Researcher: The target is an antibiotic biosynthesis monooxygenase family protein from Cellvibrionaceae, possibly a single domain of it: MIHVLIERELADGMVSTYEQLLKGALRRSFVVSGFIAGEAYSDIDNPHKRILWCKWRSLEDWQRWFHSEERDSLLRQMRPMLIGNEKITVLEH

The starting antibody Fv, numbered sequentially along its heavy (H:) and light (L:) chains, is: VH: EVQLQQSGAELVRAGSSVKMSCKASGYTFTNYDINWVKQRPGQGLEWIGYIYPGGGYTKYNEKFKGKTTLTVDKSSSTAYMQLRSLTSEDSAVYFCARGLSPYGDDEGVYWGQGTTLTVSS VL: DIQMTQTTSSLSASLGDRVTISCRASQDIYRRLNWYQQKPDGTVSLLIYYANRLASGVPSRFSGSGSGTDYSLTISNLEQEDIATYFCQQDFVYPLTFGGGTKLEIK

Modelled complex:
């Protein structure tokens, strides 16, 4: 069981577009092997700063998704909405 | 300190195969992609592909799919690139690199010193 | 594939000069543009990432700028150690692609 935290900063005017894309991606994630749950958060002090918390059955399942064509396609749509790079932290208990 | 140490220069005949190595140290080898890049004399750089040592996942530039095979040996922290059916157009310097990723890795980019390949007829 | 173009293949300048190297992408790359330095001995290192962010340990006389399709690297107060070939590279999408390089010579 692992947790993955993904930190993102949104470009101006991209909040609703990002939220729509992310909602669809999370809905489709239920069919991704090893995906358990995902929750999206906004920083209270900076609403353009977003955190996605994900729960995966294993590190291997996360890594398979990370290198998948599906994720590449999602990121191609998402990257125009972002300032800078995502920050990903992979945690285990 | 992150280091990528590549194997020495190669002189090989056209039509044969070659396998070169990239030994990693100073970080957890299984956690980062290893990219391979080709540089021909007086020309730019071409991205060949990557391998993720932790799972063996690969991605290849379509230009190189029939030419190259990327592998790893996790026990020795070493990545390998095999080139087959060599021609004079394969004569180049080949680099391995960590951190060339569209995923955005702020931990830096590290290059090996390069391996010179010369293909003779 | 995204084509990266550096129209100036070589550039000659004097010590202490300010030089600017240009790079153009065939489509918007949303500032996902890196600059690399290749020394005469073949050693390659990162200078700039995300168009204008300085890599760790890189002197502040290096700077990057640009957005959309047009990007540049500026070297102020040129030093002898800056003799190198400079490559731009996009990391927006696979395949990763590089510019043809700009060789800088000091005279």
């Amino acid at each position: 069981m692992i947790h993955v935290l993904i930190e993102r900063e949104l470009a101006d005017g991209m909040v609703s577009t990002y939220e729509q894309l992310l909602k669809g991606a999370l809905r489709r994630s239920f069919v991704v092997s090893g995906f358990i749950a995902g929750e999206a958060y906004s920083d209270i002090d900076n609403p353009h700063k977003r955190i996605l918390w994900c729960k995966w059955r294993s590190l291997e399942d996360w890594q398979r998704w990370f290198h998948s064509e599906e994720r590449d396609s999602l990121l191609r749509q998402m990257r125009p909405m972002l300032i800078g790079n995502e920050k990903i932290t992979v945690l285990e208990h | 300190e992150v280091q990528l140490q590549q194997s020495g220069a190669e002189l090989v005949r056209a039509g044969s195969s070659v396998k070169m190595s990239c030994k990693a140290s100073g970080y957890t080898f299984t956690n980062y992609d290893i990219n391979w890049v080709k540089q021909r004399p007086g020309q730019g750089l071409e991205w060949i592909g990557y391998i993720y040592p932790g799972g063996g996942y690969t991605k290849y530039n379509e230009k190189f799919k029939g030419k190259t095979t990327l592998t790893v040996d996790k026990s020795s922290s070493t990545a390998y690139m095999q080139l087959r059916s060599l021609t004079s157009e394969d004569s180049a310097v080949y680099f391995c690199a960590r951190g060339l990723s569209p995923y955005g890795d702020d931990e830096g980019v590290y290059w090996g010193q390069g391996t010179t390949l010369t293909v003779s007829s | 594939d995204i084509q990266m173009t550096q129209t100036t293949s070589s550039l000659s300048a004097s010590l202490g000069d300010r030089v600017t190297i240009s790079c153009r992408a065939s489509q918007d790359i949303y500032r996902r543009l890196n600059w690399y330095q290749q020394k005469p001995d073949g050693t390659v290192s990162l200078l700039i990432y995300y168009a204008n962010r300085l890599a760790s340990g890189v002197p502040s006389r290096f700077s990057g700028s640009g957005s959309g399709t047009d990007y540049s690297l500026t070297i102020s107060n040129l030093e002898q150690e800056d003799i190198a070939t400079y490559f731009c590279q996009q990391d927006f999408v696979y395949p990763l692609t590089f510019g043809g390089g700009t060789k800088l010579e000091i005279k």

Modeller: All structures and binding effects here are computed predictions, not measurements.

Researcher: Would H:Y57->R be a gain or a loss for binding?

Modeller: A large predicted loss. This CDR-H2 tyrosine lies against the target's helical residues Q63, R64 and H67. With arginine, no reliable binding arrangement emerges, perhaps because a positive charge replaces a ring beside target R64.

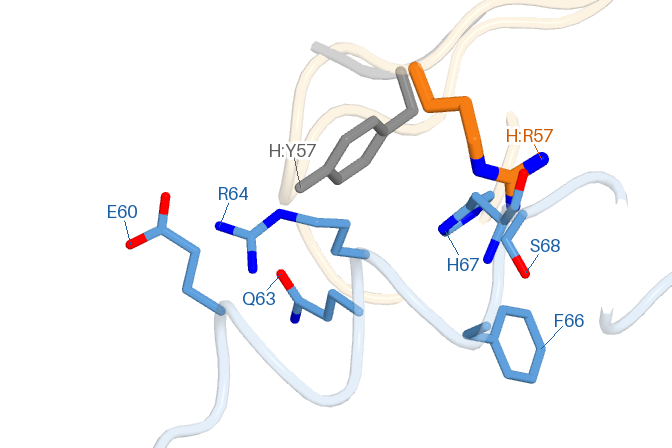
H:Y57->R on the earlier pose near target Q63, R64 and H67, with the old side chain gray, the new one orange and target residues blue. The close-ups each come from a single predicted structure, whose polar contacts are dashed; the text goes by what most predictions agree on, which may be fewer bonds.

Researcher: Does the H:Y52->F mutant bind less well than the starting design?

Modeller: No, it is predicted to bind better, and becomes the current lead. This CDR-H2 ring still rests on target Q63 and H67 but gives up a hydrogen bond to Q63. That bond may not repay the cost of stripping water from the hydroxyl.

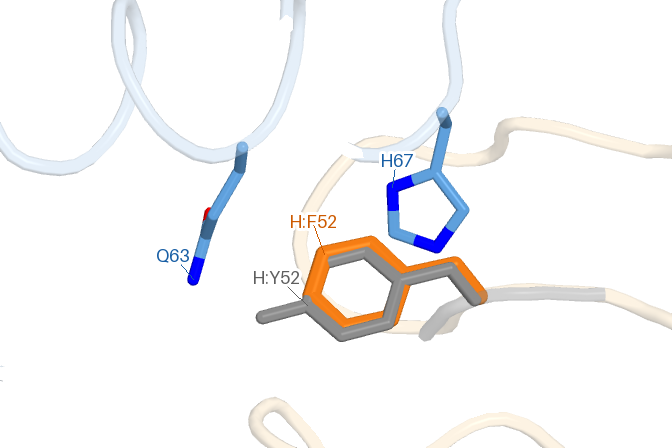
H:Y52->F beside target Q63 and H67.

Researcher: Does L:F92->Y favour or disfavour binding?

Modeller: It favours predicted binding and joins H:Y52->F in the current lead. This CDR-L3 residue keeps its contacts with target R79 and P80, including its backbone hydrogen bond to R79. It adds a hydrogen bond to the backbone of target R76, which probably explains the gain.

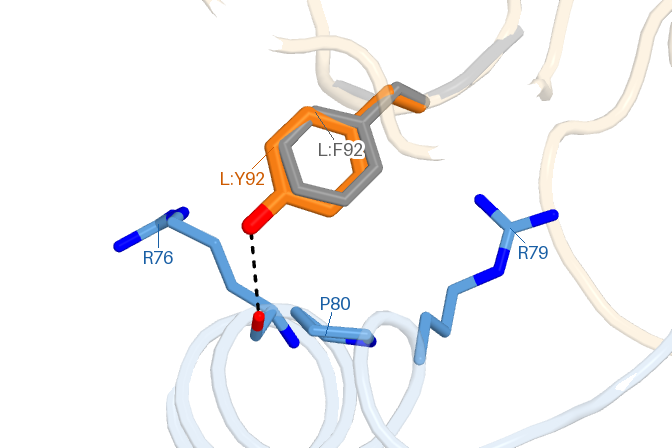
L:F92->Y beside target R76, R79 and P80.

Researcher: Is H:K59->D worth synthesizing for tighter binding?

Modeller: No, it is expected to bind far worse. The CDR-H2 lysine forms salt bridges with target E69 and D72, and the mutant has no dependable docking position. Aspartate would face those two acids with a repelling negative charge.

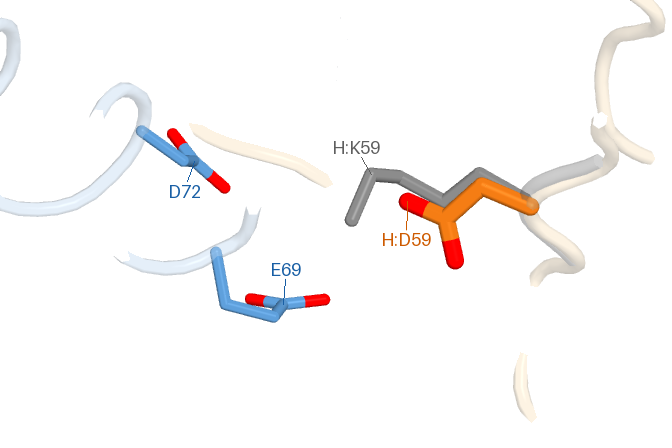
H:K59->D on the earlier pose, near target E69 and D72.

Researcher: Would H:Y57->L help or hurt?

Modeller: It hurts badly in the prediction. In the current lead, tyrosine covers target R64 and H67, whereas leucine leaves the complex's arrangement uncertain. Hydrophobicity alone seems unable to replace a broad, flat ring.

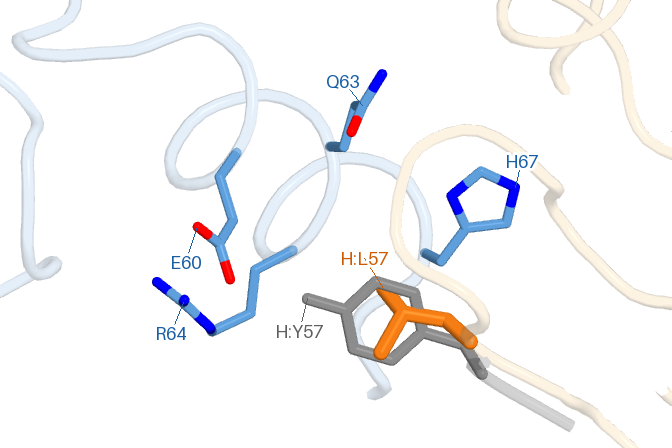
H:Y57->L near target E60, Q63, R64 and H67.

Researcher: Does H:Y57->K bind less well than the current lead?

Modeller: Yes, far less well, by prediction. The lysine touches target H67, hydrogen-bonds to its backbone and forms salt bridges with E69 and D72, while H:T30 and H:N31 gain bonds to target Q63. But the contact with target R64 goes, H:K59 loses its bridges to those same acids, and L:Y50 loses its bond to target G84. The new lysine apparently just takes over its neighbour's partners.

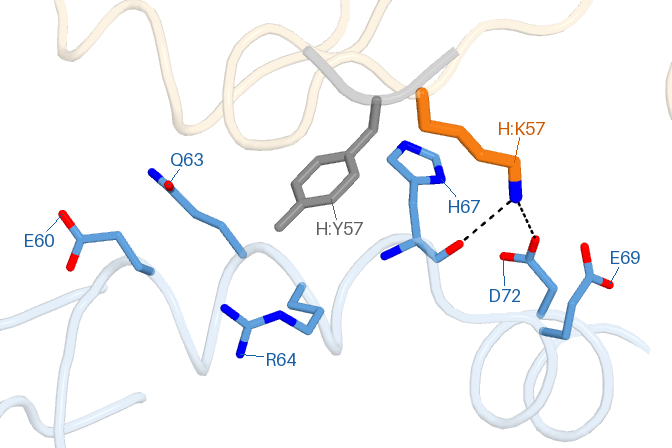
H:Y57->K with target R64, H67, E69 and D72.

Researcher: Comment on how L:Y30->M affects binding.

Modeller: It strongly disfavours modelled binding. The CDR-L1 tyrosine sits against target P80, while methionine makes no lasting contact. The antibody shifts: H:P102 leaves target R79 for W62, F66 and H67, and L:Y50 loses its bond to target G84. Rings pair well with proline, so this one may steady the pose.

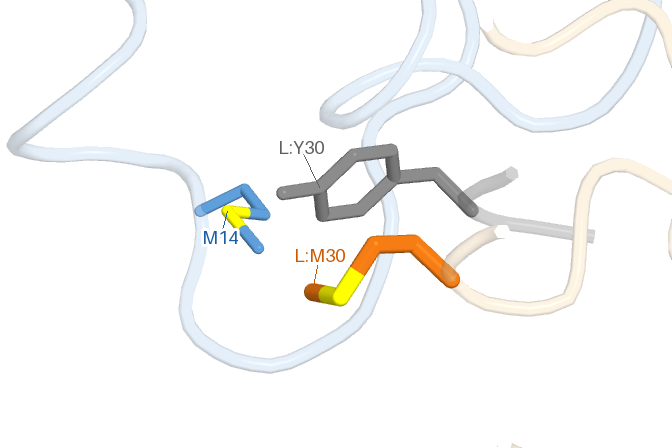
L:Y30->M near target M14, with the old binder laid onto the new pose.

Researcher: Is the reversion H:F52->Y worth making?

Modeller: No, predicted binding is worse. The hydrogen bond to target Q63 returns, and the ring still touches Q63 and H67. Phenylalanine is thus preferred with or without L:F92->Y: an extra hydrogen bond is not automatically a benefit.

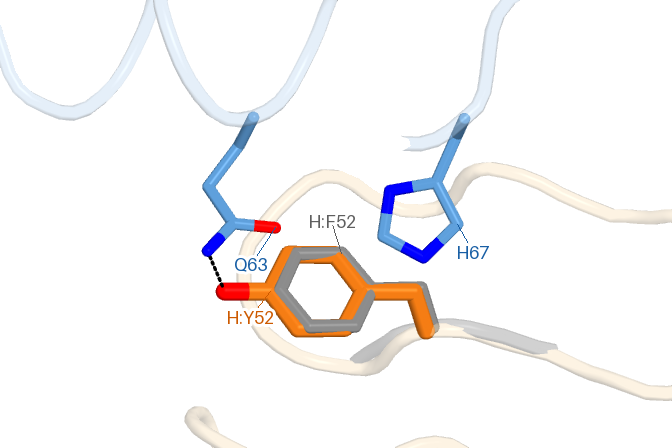
H:F52->Y beside target Q63 and H67.

Researcher: Is H:F52->L a gain or a loss?

Modeller: A large computed loss. Phenylalanine lies across target Q63 and H67, but with leucine the complex cannot be placed reliably. A branched side chain probably cannot supply the same flat contact.

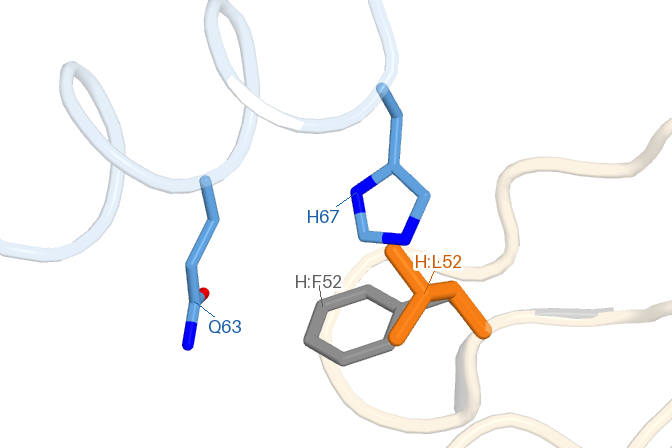
H:F52->L on the earlier pose, near target Q63 and H67.

Researcher: Does H:Y57->S weaken binding?

Modeller: Yes, greatly, in the model. Serine only grazes target H67 and no longer reaches R64. The pose moves, and both H:K59 salt bridges and the L:Y50 bond to target G84 disappear. Charged, aliphatic and small replacements all fare poorly, suggesting that the ring holds the wider interface in register.

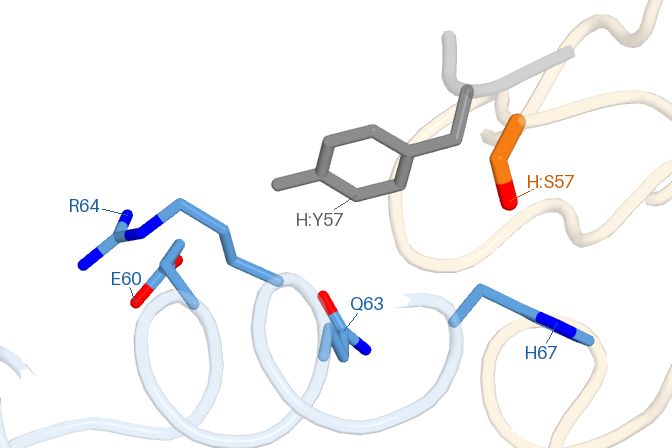
H:Y57->S near target E60, Q63, R64 and H67.

Researcher: Is H:F52->Q favourable or unfavourable?

Modeller: It is predicted to be very unfavourable. The ring against target Q63 and H67 is gone, and no trustworthy complex results. Glutamine could offer hydrogen bonds, but this position appears to need an aromatic surface.

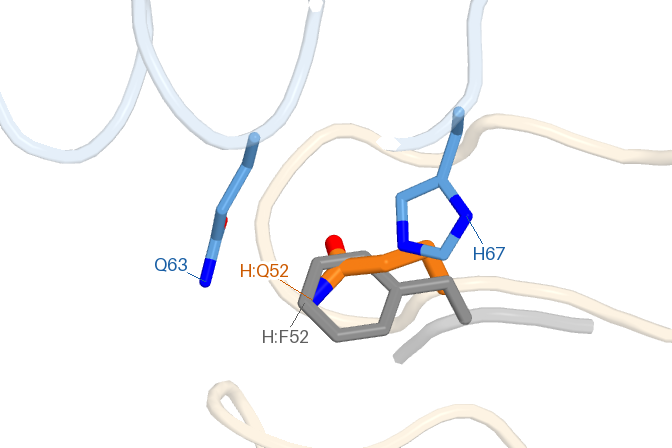
H:F52->Q beside target Q63 and H67.

Researcher: Would L:Y50->R be worth synthesizing?

Modeller: No, expect much weaker binding. This CDR-L2 tyrosine nestles against I83 and G84 in a target loop and hydrogen-bonds to the backbone of L82 and G84. Arginine gives no convincing pose. It can donate hydrogen bonds too, but probably lacks the rigid shape that fits this loop.

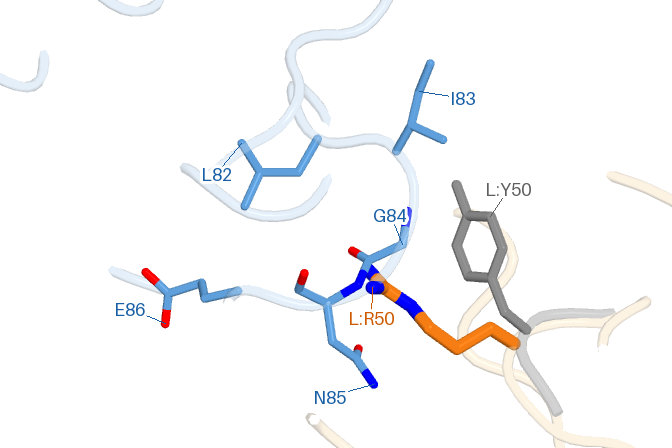
L:Y50->R on the earlier pose, near target L82, I83 and G84.

Researcher: Does binding gain or lose from H:K59->H?

Modeller: It loses heavily in the prediction. Lysine's salt bridges to target E69 and D72 give way to an uncertain docking. Histidine is shorter and mostly neutral, so merely avoiding aspartate's repulsion seems insufficient: the acids likely need a positive charge within reach.

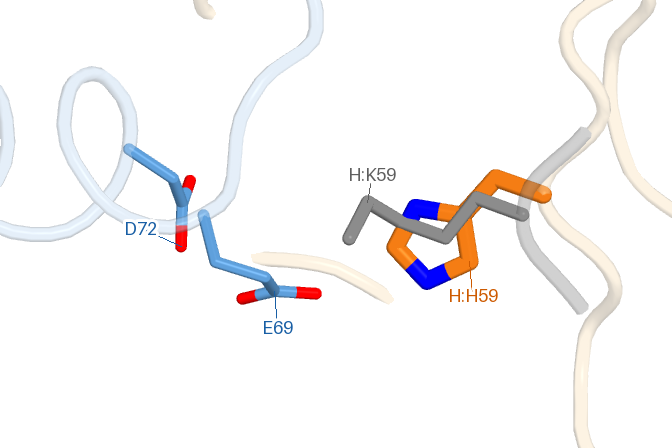
H:K59->H near target E69 and D72.

Researcher: Does the L:Y30->V mutant bind less well than the current lead?

Modeller: Yes, modelled binding is far worse. Valine still touches target P80, yet the antibody shifts. H:P102 trades its backbone bond with target R79 for one with W62, and both it and H:L100 meet target F66. Touching the proline is apparently not enough, and tyrosine's size or shape may matter.

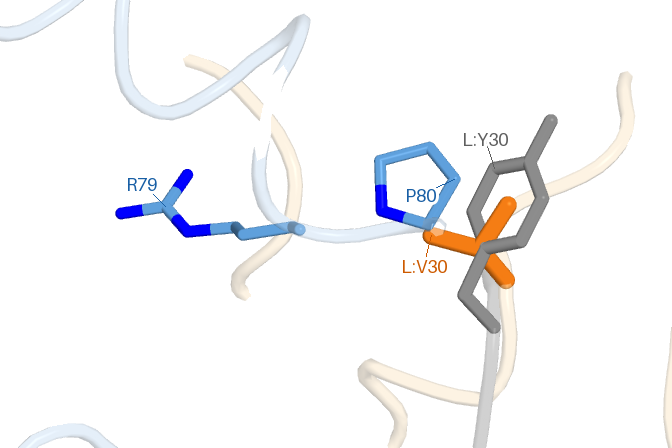
L:Y30->V beside target R79 and P80.

Researcher: Comment on whether L:R32->Y favours or disfavours binding.

Modeller: It strongly favours predicted binding and enters the current lead. The CDR-L1 arginine bonds to target N85 and the backbone of R79 and G84, but sits close to R79's positive charge. Tyrosine gives up N85, keeps both backbone bonds and lies against R79 and G84, so relief of repulsion and a closer fit plausibly explain the gain. In CDR-H3, H:P102 also moves from target R79 to W62 and F66, and H:L100 meets F66. Similar contacts appear with L:Y30->V, so they alone do not ensure improvement.

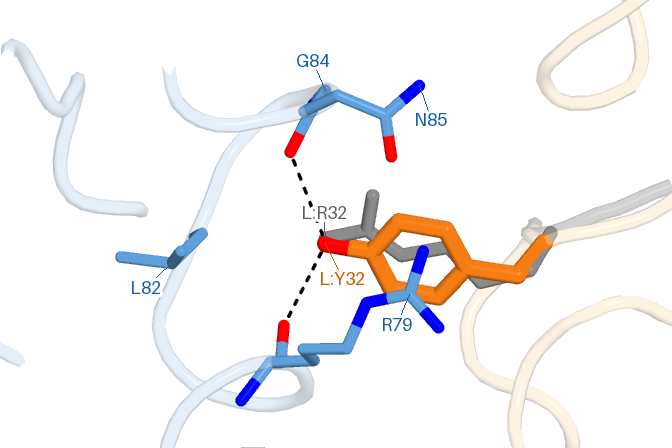
L:R32->Y with target R79, L82, G84 and N85.

Researcher: Is L:A51->S worth making for tighter binding?

Modeller: Probably not; predicted binding is about the same, so alanine stays. Neither residue makes a lasting target contact from this CDR-L2 position, leaving the hydroxyl little to contribute.

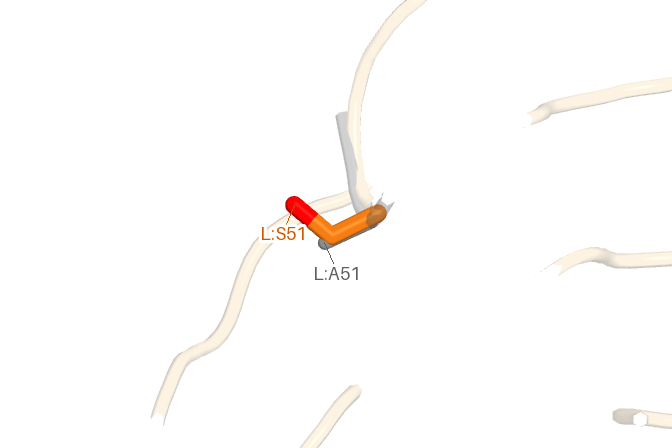
L:A51->S, with no target residue close enough to draw.

Researcher: Which design is best overall, and what does this target want?

Modeller: The best carries H:Y52->F/L:F92->Y/L:R32->Y. It has a confidently modelled interface and is predicted to bind far better than the start: VH: EVQLQQSGAELVRAGSSVKMSCKASGYTFTNYDINWVKQRPGQGLEWIGYIFPGGGYTKYNEKFKGKTTLTVDKSSSTAYMQLRSLTSEDSAVYFCARGLSPYGDDEGVYWGQGTTLTVSS VL: DIQMTQTTSSLSASLGDRVTISCRASQDIYRYLNWYQQKPDGTVSLLIYYANRLASGVPSRFSGSGSGTDYSLTISNLEQEDIATYFCQQDYVYPLTFGGGTKLEIK

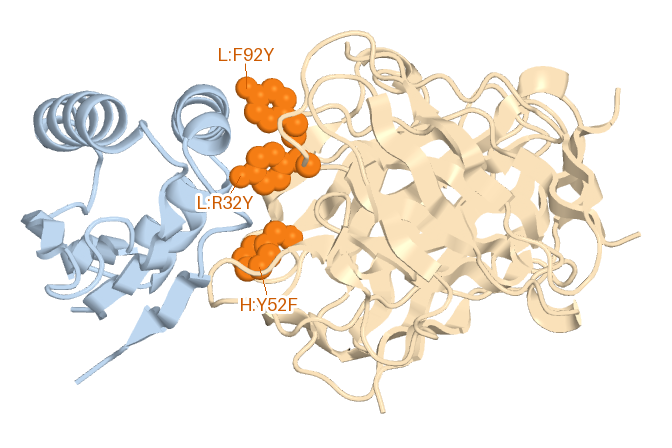
The final complex, with the target pale blue, the binder pale orange and the changed side chains as orange spheres.

Modeller: The predictions favour aromatic rings against the target's Q63, R64 and H67, with phenylalanine at H:52 and tyrosine at H:57, and a lysine at H:59 to pair with target E69 and D72. On the light chain they favour tyrosines: L:30 against target P80, and L:32, L:50 and L:92 where they can both rest on the surface and bond to the target backbone between R76 and G84. CDR-H3 adds contacts around target W62 and F66, though no mutant tests it directly.

They disfavour replacing these rings with aliphatic, small or flexible polar side chains, placing positive charge beside target R64 or R79, and removing the positive charge at H:59. A hydroxyl appears useful where it reaches the target backbone, but not at H:52.